A tryptophan in a loop, flanked by a glycine and a proline, is the most distinctive residue of this site on a GCAxxG_C_C family protein from Bacillota (full family name C_GCAxxG_C_C). Most of the remaining site is helical, and the binder is a nanobody. All the complexes here are computer models, so the binding outcomes drawn from them are predictions, not measurements.

Target sequence: MDKQRLIEDVRKKAEGYFQRGEFFCSEAVVHTINELLGWPYPAEIVRMASGFPIGVGKSGCLCGAVSGGVMALGMVYGRVHGEPMKEKMFPVAAALHDHIKELYKSTCCRVLVKDYEFASPERKAHCVRITGEVAAFIAQKLLEDEEIANKIKTLEEVASCKE

Starting nanobody: QLQLVESGGGLVQAGGSMRLSCAASGTNSQYRMGWHRQAPGKQRELVARILLLSPTYDDSVKGRFTISRDNTKNTVYLQMNSLKVEDTAVYYCAAVRLSSGGSLSDVEVYWGQGTQVTVSS

Co-folded model of the target and the binder:
Amino acid sequence: MDKQRLIEDVRKKAEGYFQRGEFFCSEAVVHTINELLGWPYPAEIVRMASGFPIGVGKSGCLCGAVSGGVMALGMVYGRVHGEPMKEKMFPVAAALHDHIKELYKSTCCRVLVKDYEFASPERKAHCVRITGEVAAFIAQKLLEDEEIANKIKTLEEVASCKE
Amino acid sequence: QLQLVESGGGLVQAGGSMRLSCAASGTNSQYRMGWHRQAPGKQRELVARILLLSPTYDDSVKGRFTISRDNTKNTVYLQMNSLKVEDTAVYYCAAVRLSSGGSLSDVEVYWGQGTQVTVSS
């Protein structure tokens, strides 16, 4: 399994969804990571991400790509009712947040786009790049987790030898 | 319940081309989809699968076969060119997913009924 090729496929696919207008940032990240993981959840879960774009429904708050990214990390590190919080959930969510903040100096939508005209092509291109970076970072973190990487590898190899 | 229906098989002359289709229905779930084949007296083997943007091919078909997917129709295709007699086999569609839950536990695999491809010299 070529992990770097998977990471770049994830980046490109998430960027593509946003670039083509099929999804906004949060939706693109959730949908693409669900595919990387072999669709453990129905594709319709993406609708739960539809309120986060443009800093929570145009409020200019937390970047929708980061919000969607945290939702996607929950596919692996989240809990269900009756379970304790997994130790990795907060550290991996913070790592995503801190990565974007390091690259762009903020995770606040209002700050990230302050130098762009609203609805301009340049603003969209900037947010598409952030979306791709979020998706790629998550793919990298998941593939660095040996247990998760092995499950993804098994999906590629299953049924090749048996019936 | 997931249903996989292959189509497009048949008889073709060596050097010819053929396109297989597999449609998945009966569920809202998404799957990784791919193609396997089983030649007479041999084990079922991977032919092609696609993950995200990257196809994977068995070495024996690289450059001759192309896998593609239409997610809007939940359908996967196998374009087979420059066919050889040794490509003669039953071709099976496979649908694979990782089961959901807190720990992402097991791989689920579903098979179609198969479609015969016969390549004559």
């Amino acid at each position: 399994m070529d992990k770097q090729r998977l990471i770049e496929d994830v980046r490109k696919k998430a960027e593509g969804y946003f670039q083509r207008g099929e999804f906004f940032c949060s939706e693109a990240v959730v949908h693409t990571i669900n595919e990387l993981l072999g669709w453990p959840y129905p594709a319709e879960i993406v609708r739960m991400a539809s309120g986060f774009p443009i800093g929570v429904g145009k409020s200019g708050c937390l970047c929708g790509a980061v919000s969607g990214g945290v939702m996607a990390l929950g596919m692996v590190y989240g809990r269900v009712h009756g379970e304790p919080m997994k130790e990795k959930m907060f550290p991996v969510a913070a790592a995503l947040h801190d990565h974007i903040k390091e690259l762009y100096k903020s995770t606040c939508c209002r700050v990230l786009v302050k130098d762009y005209e609203f609805a301009s092509p340049e603003r969209k291109a900037h947010c598409v790049r952030i979306t791709g970076e979020v998706a790629a970072f998550i793919a990298q973190k998941l593939l660095e987790d040996e247990e998760i990487a092995n499950k993804i590898k098994t999906l590629e190899e299953v049924a090749s030898c048996k019936e | 319940q997931l249903q996989l229906v292959e189509s497009g098989g048949g008889l073709v002359q060596a050097g010819g081309s053929m396109r297989l289709s597999c449609a998945a229905s009966g569920t809202n779930s998404q799957y990784r989809m791919g193609w396997h084949r089983q030649a007479p007296g041999k084990q079922r083997e991977l032919v092609a699968r696609i993950l995200l943007l990257s196809p994977t091919y068995d070495d024996s078909v690289k450059g001759r076969f192309t896998i593609s997917r239409d997610n809007t129709k939940n359908t996967v295709y196998l374009q087979m060119n420059s066919l050889k007699v040794e490509d003669t086999a039953v071709y099976y569609c496979a649908a694979v997913r990782l089961s959901s839950g807190g720990s992402l536990s097991d791989v689920e695999v579903y098979w179609g009924q198969g479609t015969q491809v016969t390549v004559s010299s």

Numbering runs sequentially along each chain, without an antibody scheme. Each design makes one replacement in the incumbent, the best design so far.

## Design 1: Val109Glu

Versus the starting nanobody, the Val109Glu variant is predicted to be much the weaker binder. Val109, in CDR3, only grazes the target's Val158, and with glutamate there the complex cannot be modeled reliably. A charge may be unwelcome beside this nonpolar stretch of helix, but there are no new contacts to check that against.

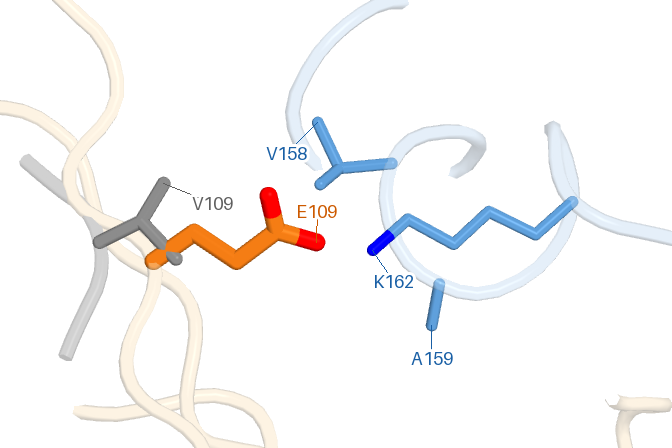
Val109Glu, with the old side chain in gray, the new one in orange, and target residues Val158, Ala159 and Lys162 in blue. Here and below, any dashes link polar atoms that lie close in one sampled model; the discussion ignores those that don't recur across predictions.

## Design 2: Gly102Ala

Once Gly102Ala is in the sequence, affinity is expected to be about unchanged. This CDR3 glycine has no steady partner, whereas alanine forms a backbone hydrogen bond to the target's Lys86. Elsewhere, the binder's Ser54 stops resting against target Arg5. The two changes may offset each other, and glycine stays.

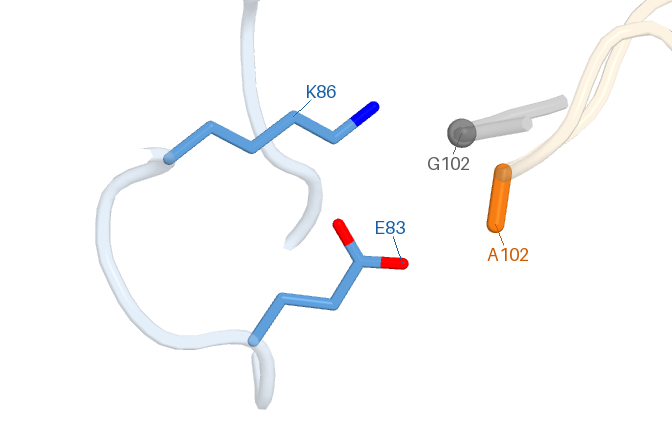
Gly102Ala with target residues Glu83 and Lys86.

## Design 3: Arg97Leu

In the Arg97Leu variant, modeled binding is weaker than in the incumbent. Arg97, in CDR3, hydrogen-bonds to the backbone of the target's loop tryptophan, Trp39. Leucine's side chain cannot donate such a bond, which is a plausible cause, although the variant yields no dependable arrangement to inspect.

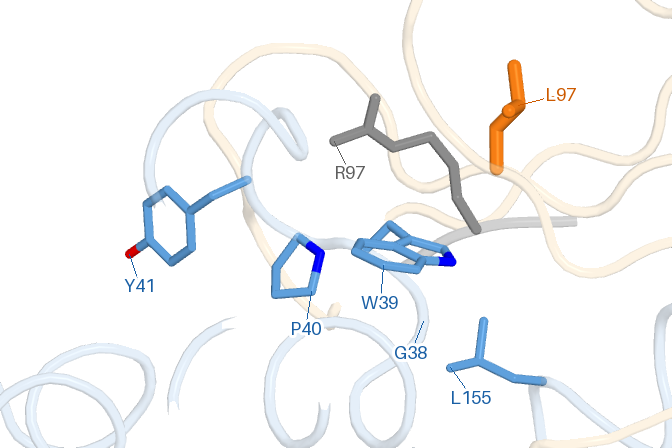
Arg97Leu with the target's Gly38 to Tyr41 and Leu155.

## Design 4: Leu51Ile

Against the incumbent, Leu51Ile is predicted to give a far stronger binder. Both isomers lie against the target's Leu6 from this CDR2 position, so the visible gains are elsewhere. The binder's Leu46 now meets target Glu156, its Arg49 hydrogen-bonds to the backbone of target Lys153, and its Val107 reaches target Ala159.

Isoleucine branches closer to the backbone, and that shape may seat the nanobody better along the target's C-terminal helix. This variant becomes the incumbent.

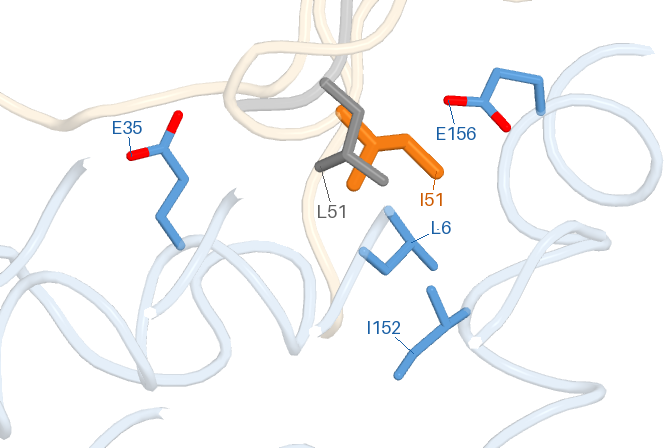
Leu51Ile with target residues Leu6, Glu35, Ile152 and Glu156.

## Design 5: Ser29Asn

With Ser29Asn in place, computed affinity is lower. Ser29, in CDR1, makes no lasting contact, and the longer asparagine merely brushes the target's Pro42. Meanwhile, binder Leu46 leaves target Glu156, and binder Leu104 loses its backbone hydrogen bond to target Lys151. One marginal contact seems a poor exchange for those.

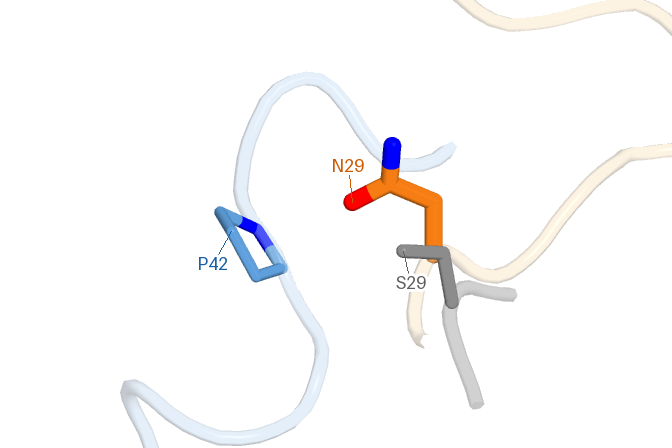
Ser29Asn with the target's Pro42.

## Design 6: Val109Glu alongside Ile51

In the Val109Glu variant, now carrying Ile51, the predicted association is far weaker than in the incumbent. Valine here sits against the target's Ala159, while glutamate lies against neighboring Val158.

The binder gains contacts through His36 and Ile51, but loses the Arg32 hydrogen bond to the backbone of target Ile152, the Arg44 salt bridge to target Glu163, and the Leu46 contact with target Glu156. A carboxylate is costly to pull out of water, and accommodating it against nonpolar residues may shift this whole face.

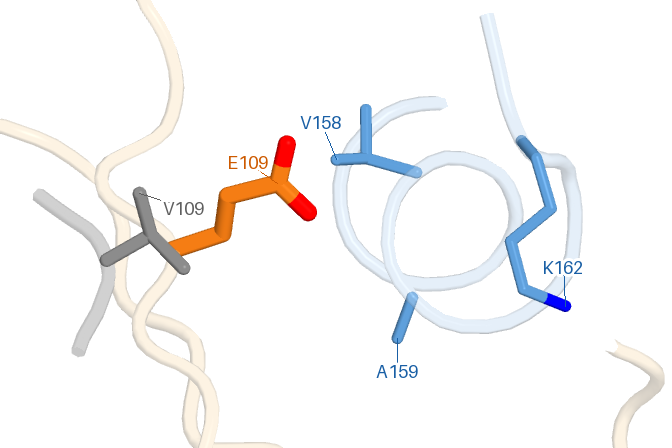
Val109Glu with target residues Val158, Ala159 and Lys162.

## Design 7: Ser105Asp

Versus the incumbent, the Ser105Asp variant is expected to bind about equally well. Ser105, in CDR3, skims the target's Lys151, but aspartate forms neither a salt bridge with that lysine nor any other steady contact. Polar links from the binder's Arg44, Ser54 and Ser100 disappear, and the contacts don't explain why that costs so little. Serine is retained.

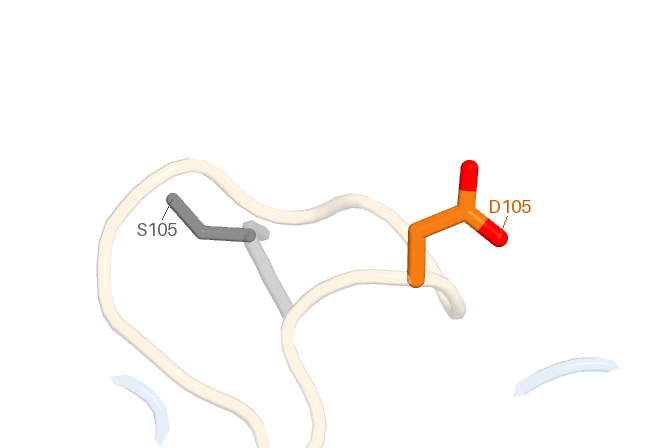
Ser105Asp, with the old binder laid onto the new pose and no target residue near enough to draw.

## Design 8: Leu98Arg

Once Leu98Arg is introduced, predicted affinity is higher. Leu98, in CDR3, shares a backbone-to-backbone hydrogen bond with the target's Gly38 and touches its Pro40 and Leu155. Arginine keeps all of that, adds packing against target Gly38 and Lys151, and hydrogen-bonds to the Lys151 backbone.

Its long aliphatic stem apparently does leucine's job while the polar tip finds an extra partner. Binder Gln30 also gains a hydrogen bond to the backbone of target Ala43, although binder Arg44, Ser100 and Leu104 lose polar links. Arg98 joins Ile51 in the incumbent.

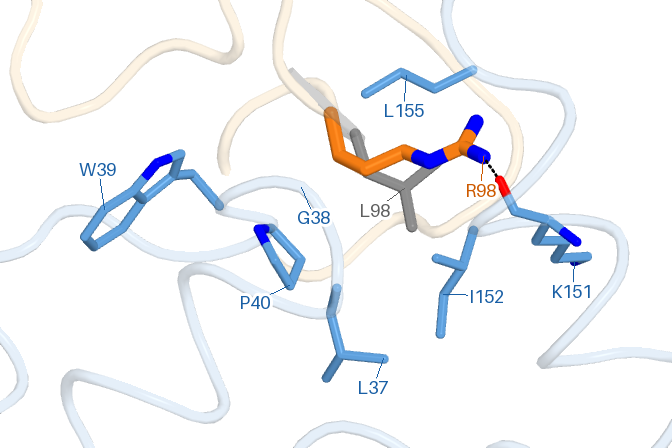
Leu98Arg with the target's Leu37 to Pro40, Lys151, Ile152 and Leu155.

## Design 9: Val109Glu alongside Ile51 and Arg98

In this Val109Glu variant, the modeled hold on the target is weaker than the incumbent's. Both side chains contact the target's Ala159. Binder Arg32 gains a hydrogen bond to the backbone of target Leu36, but binder Gln30 and Val107 lose theirs to target Ala43 and Lys162, respectively. Glutamate has now lost in three backgrounds, which suggests a local mismatch between its charge and this surface.

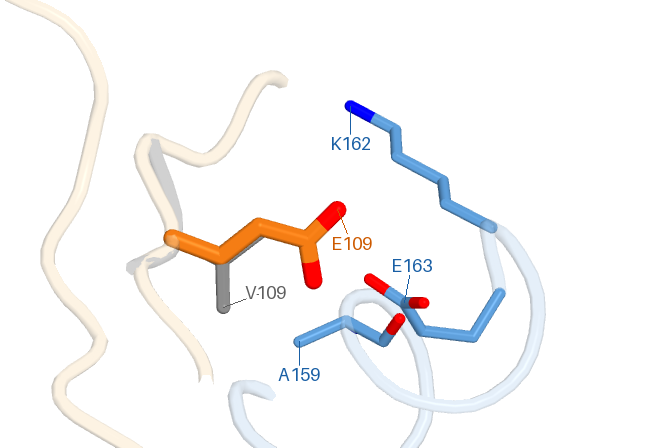
Val109Glu with target residues Ala159, Lys162 and Glu163.

## Design 10: Tyr31Trp

Compared with the incumbent, Tyr31Trp is predicted to give about as good a binder. Either CDR1 ring makes only glancing contact with the target's Trp39, so the larger one seems to add nothing and is not kept. Binder Gln30 loses its bond to target Ala43 here too, suggesting that this bond matters little alone.

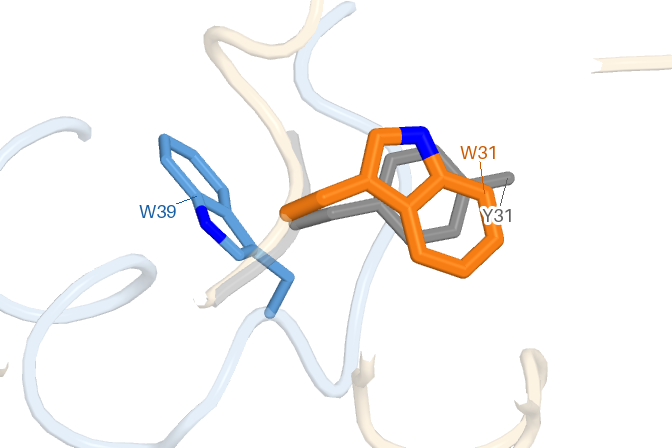
Tyr31Trp with the target's Trp39.

## Design 11: Gly102Arg

With Gly102Arg in the sequence, affinity is expected to fall. In the current incumbent, Gly102 forms a backbone-to-backbone hydrogen bond with the target's Pro40. Arginine trades this for a salt bridge to target Glu83, and binder Leu104 comes away from target Lys151. Alanine was tolerated in an earlier background, so the trouble may be a long, charged side chain drawing CDR3 out of position.

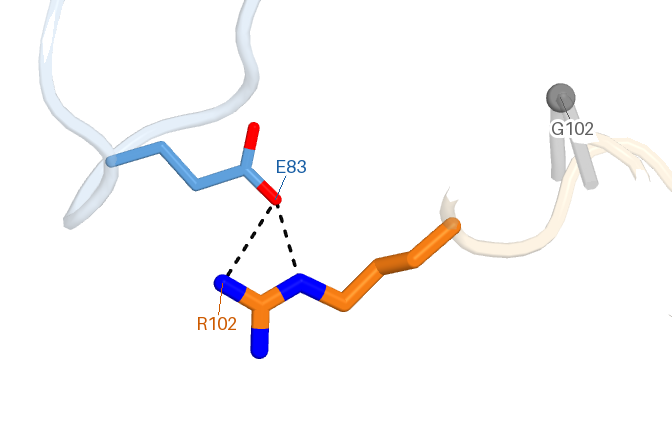
Gly102Arg with the target's Glu83, the old binder laid onto the new pose.

## Design 12: Ser100Leu

In the Ser100Leu variant, computed binding is weaker than in the incumbent. Both residues only brush the target's Pro40, so the added hydrophobic bulk in CDR3 finds little to cover. Binder Arg32 gains a bond to the backbone of target Leu36, while binder Gln30 loses its bond and binder Leu104 parts from target Lys151. As with Gly102Arg, a disturbed CDR3 could be responsible.

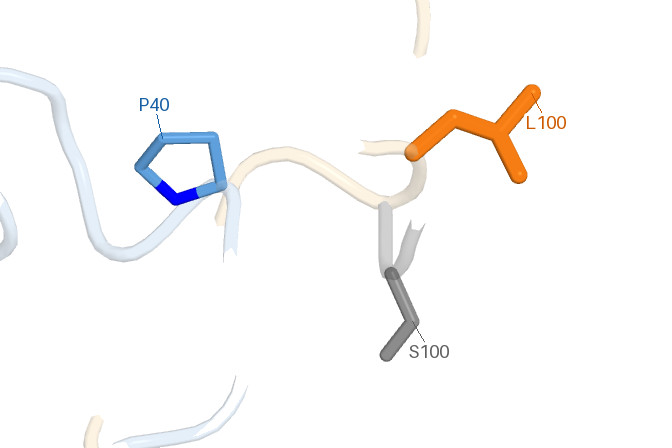
Ser100Leu with the target's Pro40.

## Design 13: Leu52Ser

Versus the incumbent, the Leu52Ser variant is predicted to bind far more weakly. Leu52, in CDR2, nestles among the target's Asp9, Lys13, Glu35 and Leu36, where even the charged residues offer methylene groups for packing. The serine variant has no reliable docked structure. A small polar side chain presumably cannot fill that space between helices.

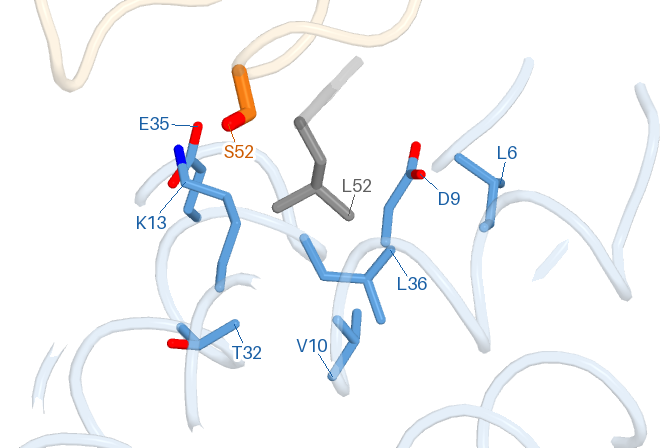
Leu52Ser laid onto the earlier design's pose, with target residues including Asp9, Lys13, Glu35 and Leu36.

## Design 14: Val107Gln

Once Val107Gln is made, modeled affinity is much lower. Val107, in CDR3, covers the target's Leu155, Val158 and Ala159, and its backbone hydrogen-bonds to target Lys162. Glutamine keeps the first two contacts and bonds to the Leu155 backbone, but gives up Ala159 and Lys162.

Binder Val96 also loses target Ala159, and binder His36 loses its bond to target Ser160. Gains at the binder's Leu52 and Arg98 don't compensate, which suggests that this patch favors compact hydrophobic packing over an added hydrogen bond.

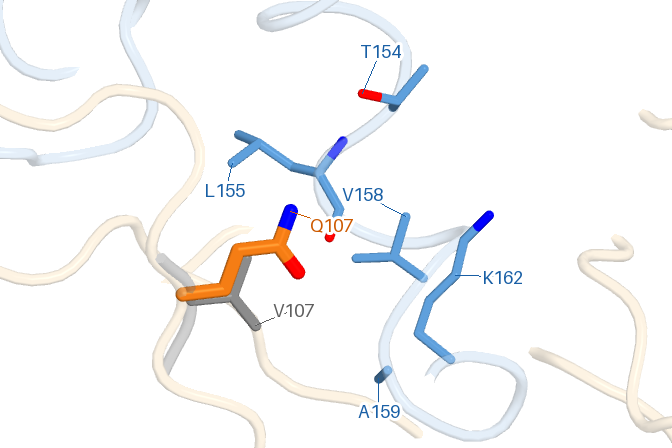
Val107Gln with target residues Thr154, Leu155, Val158, Ala159 and Lys162.

## Design 15: Arg98Ala

In the Arg98Ala variant, the interaction is predicted to be weaker than in the incumbent. Alanine preserves the backbone bond to target Gly38 and the contact with target Pro40, but cannot reach the target's Lys151 or Leu155. Together with the leucine comparison, this implies that both reach and a polar tip are useful here.

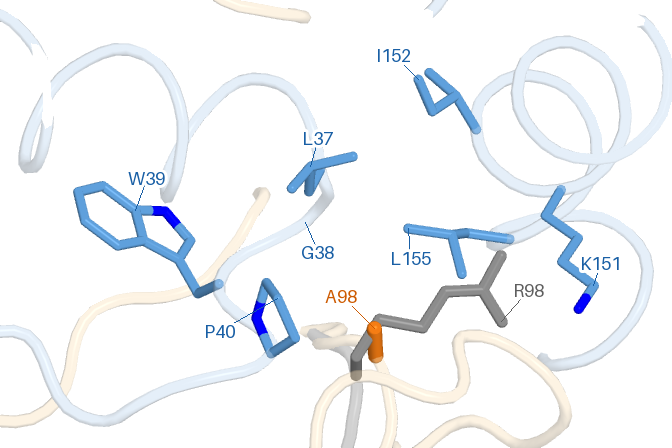
Arg98Ala with the target's Leu37 to Pro40, Lys151, Ile152 and Leu155.

## Design 16: Arg97Phe

Against the incumbent, the Arg97Phe variant is expected to be a much weaker binder. Arg97 lies along the target's Trp39 and hydrogen-bonds to the backbones of that residue and target Tyr41. Phenylalanine manages only a faint contact with target Gly38, and binder Arg98 loses its backbone pairing with that glycine while gaining a bond to target Leu37. Since leucine also fared worse, this position seems to need a hydrogen-bond donor, even beside an aromatic ring.

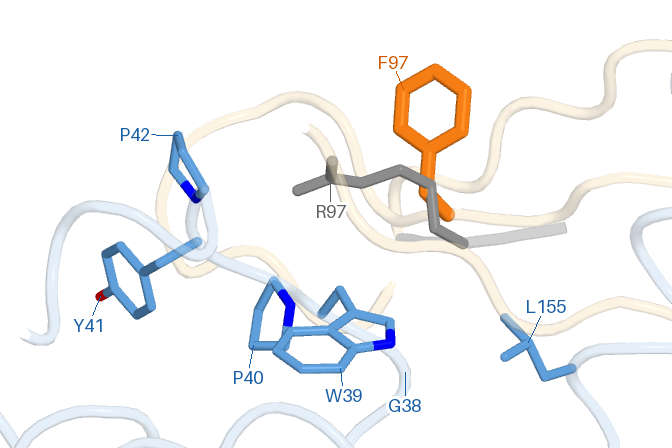
Arg97Phe with the target's Gly38 to Pro42 and Leu155.

## What the predictions favor

The best design overall carries Leu51Ile and Leu98Arg. Its interface is modeled with confidence, and it is predicted to bind far better than the starting nanobody.

Final sequence: QLQLVESGGGLVQAGGSMRLSCAASGTNSQYRMGWHRQAPGKQRELVARIILLSPTYDDSVKGRFTISRDNTKNTVYLQMNSLKVEDTAVYYCAAVRRSSGGSLSDVEVYWGQGTQVTVSS

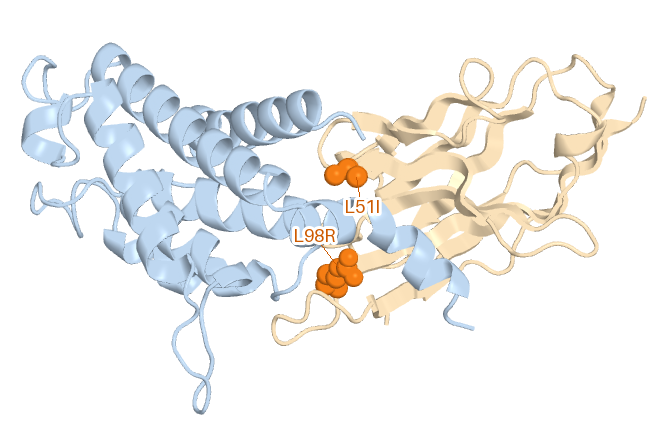
The whole final complex, with the target in pale blue, the binder in pale orange, and the Leu51Ile and Leu98Arg side chains as orange spheres.

At the target's tryptophan loop, the predictions favor hydrogen bonds to the backbone. Arginine suits binder positions 97 and 98, the first gripping the loop and the second bridging it to the C-terminal helix.

Against the helices, they favor well-fitted aliphatic side chains on the binder: Ile51 at target Leu6, Leu52 beside target Leu36, and Val107 and Val109 on the patch around target Ala159. The binder's Arg32 and Arg49 add salt bridges to target Glu156, and its Ser54 hydrogen-bonds to target Asp9, though none of these was tested by replacement.

The replacements to avoid are polar or charged ones at binder positions 52, 107 and 109, hydrophobic ones at 97, and truncation at 98. The larger side chains Asn29, Leu100 and Arg102 also lower predicted affinity, while Trp31, Ala102 and Asp105 bring no clear benefit. In these models, a new hydrogen bond or salt bridge is a poor bargain when it costs well-fitted packing.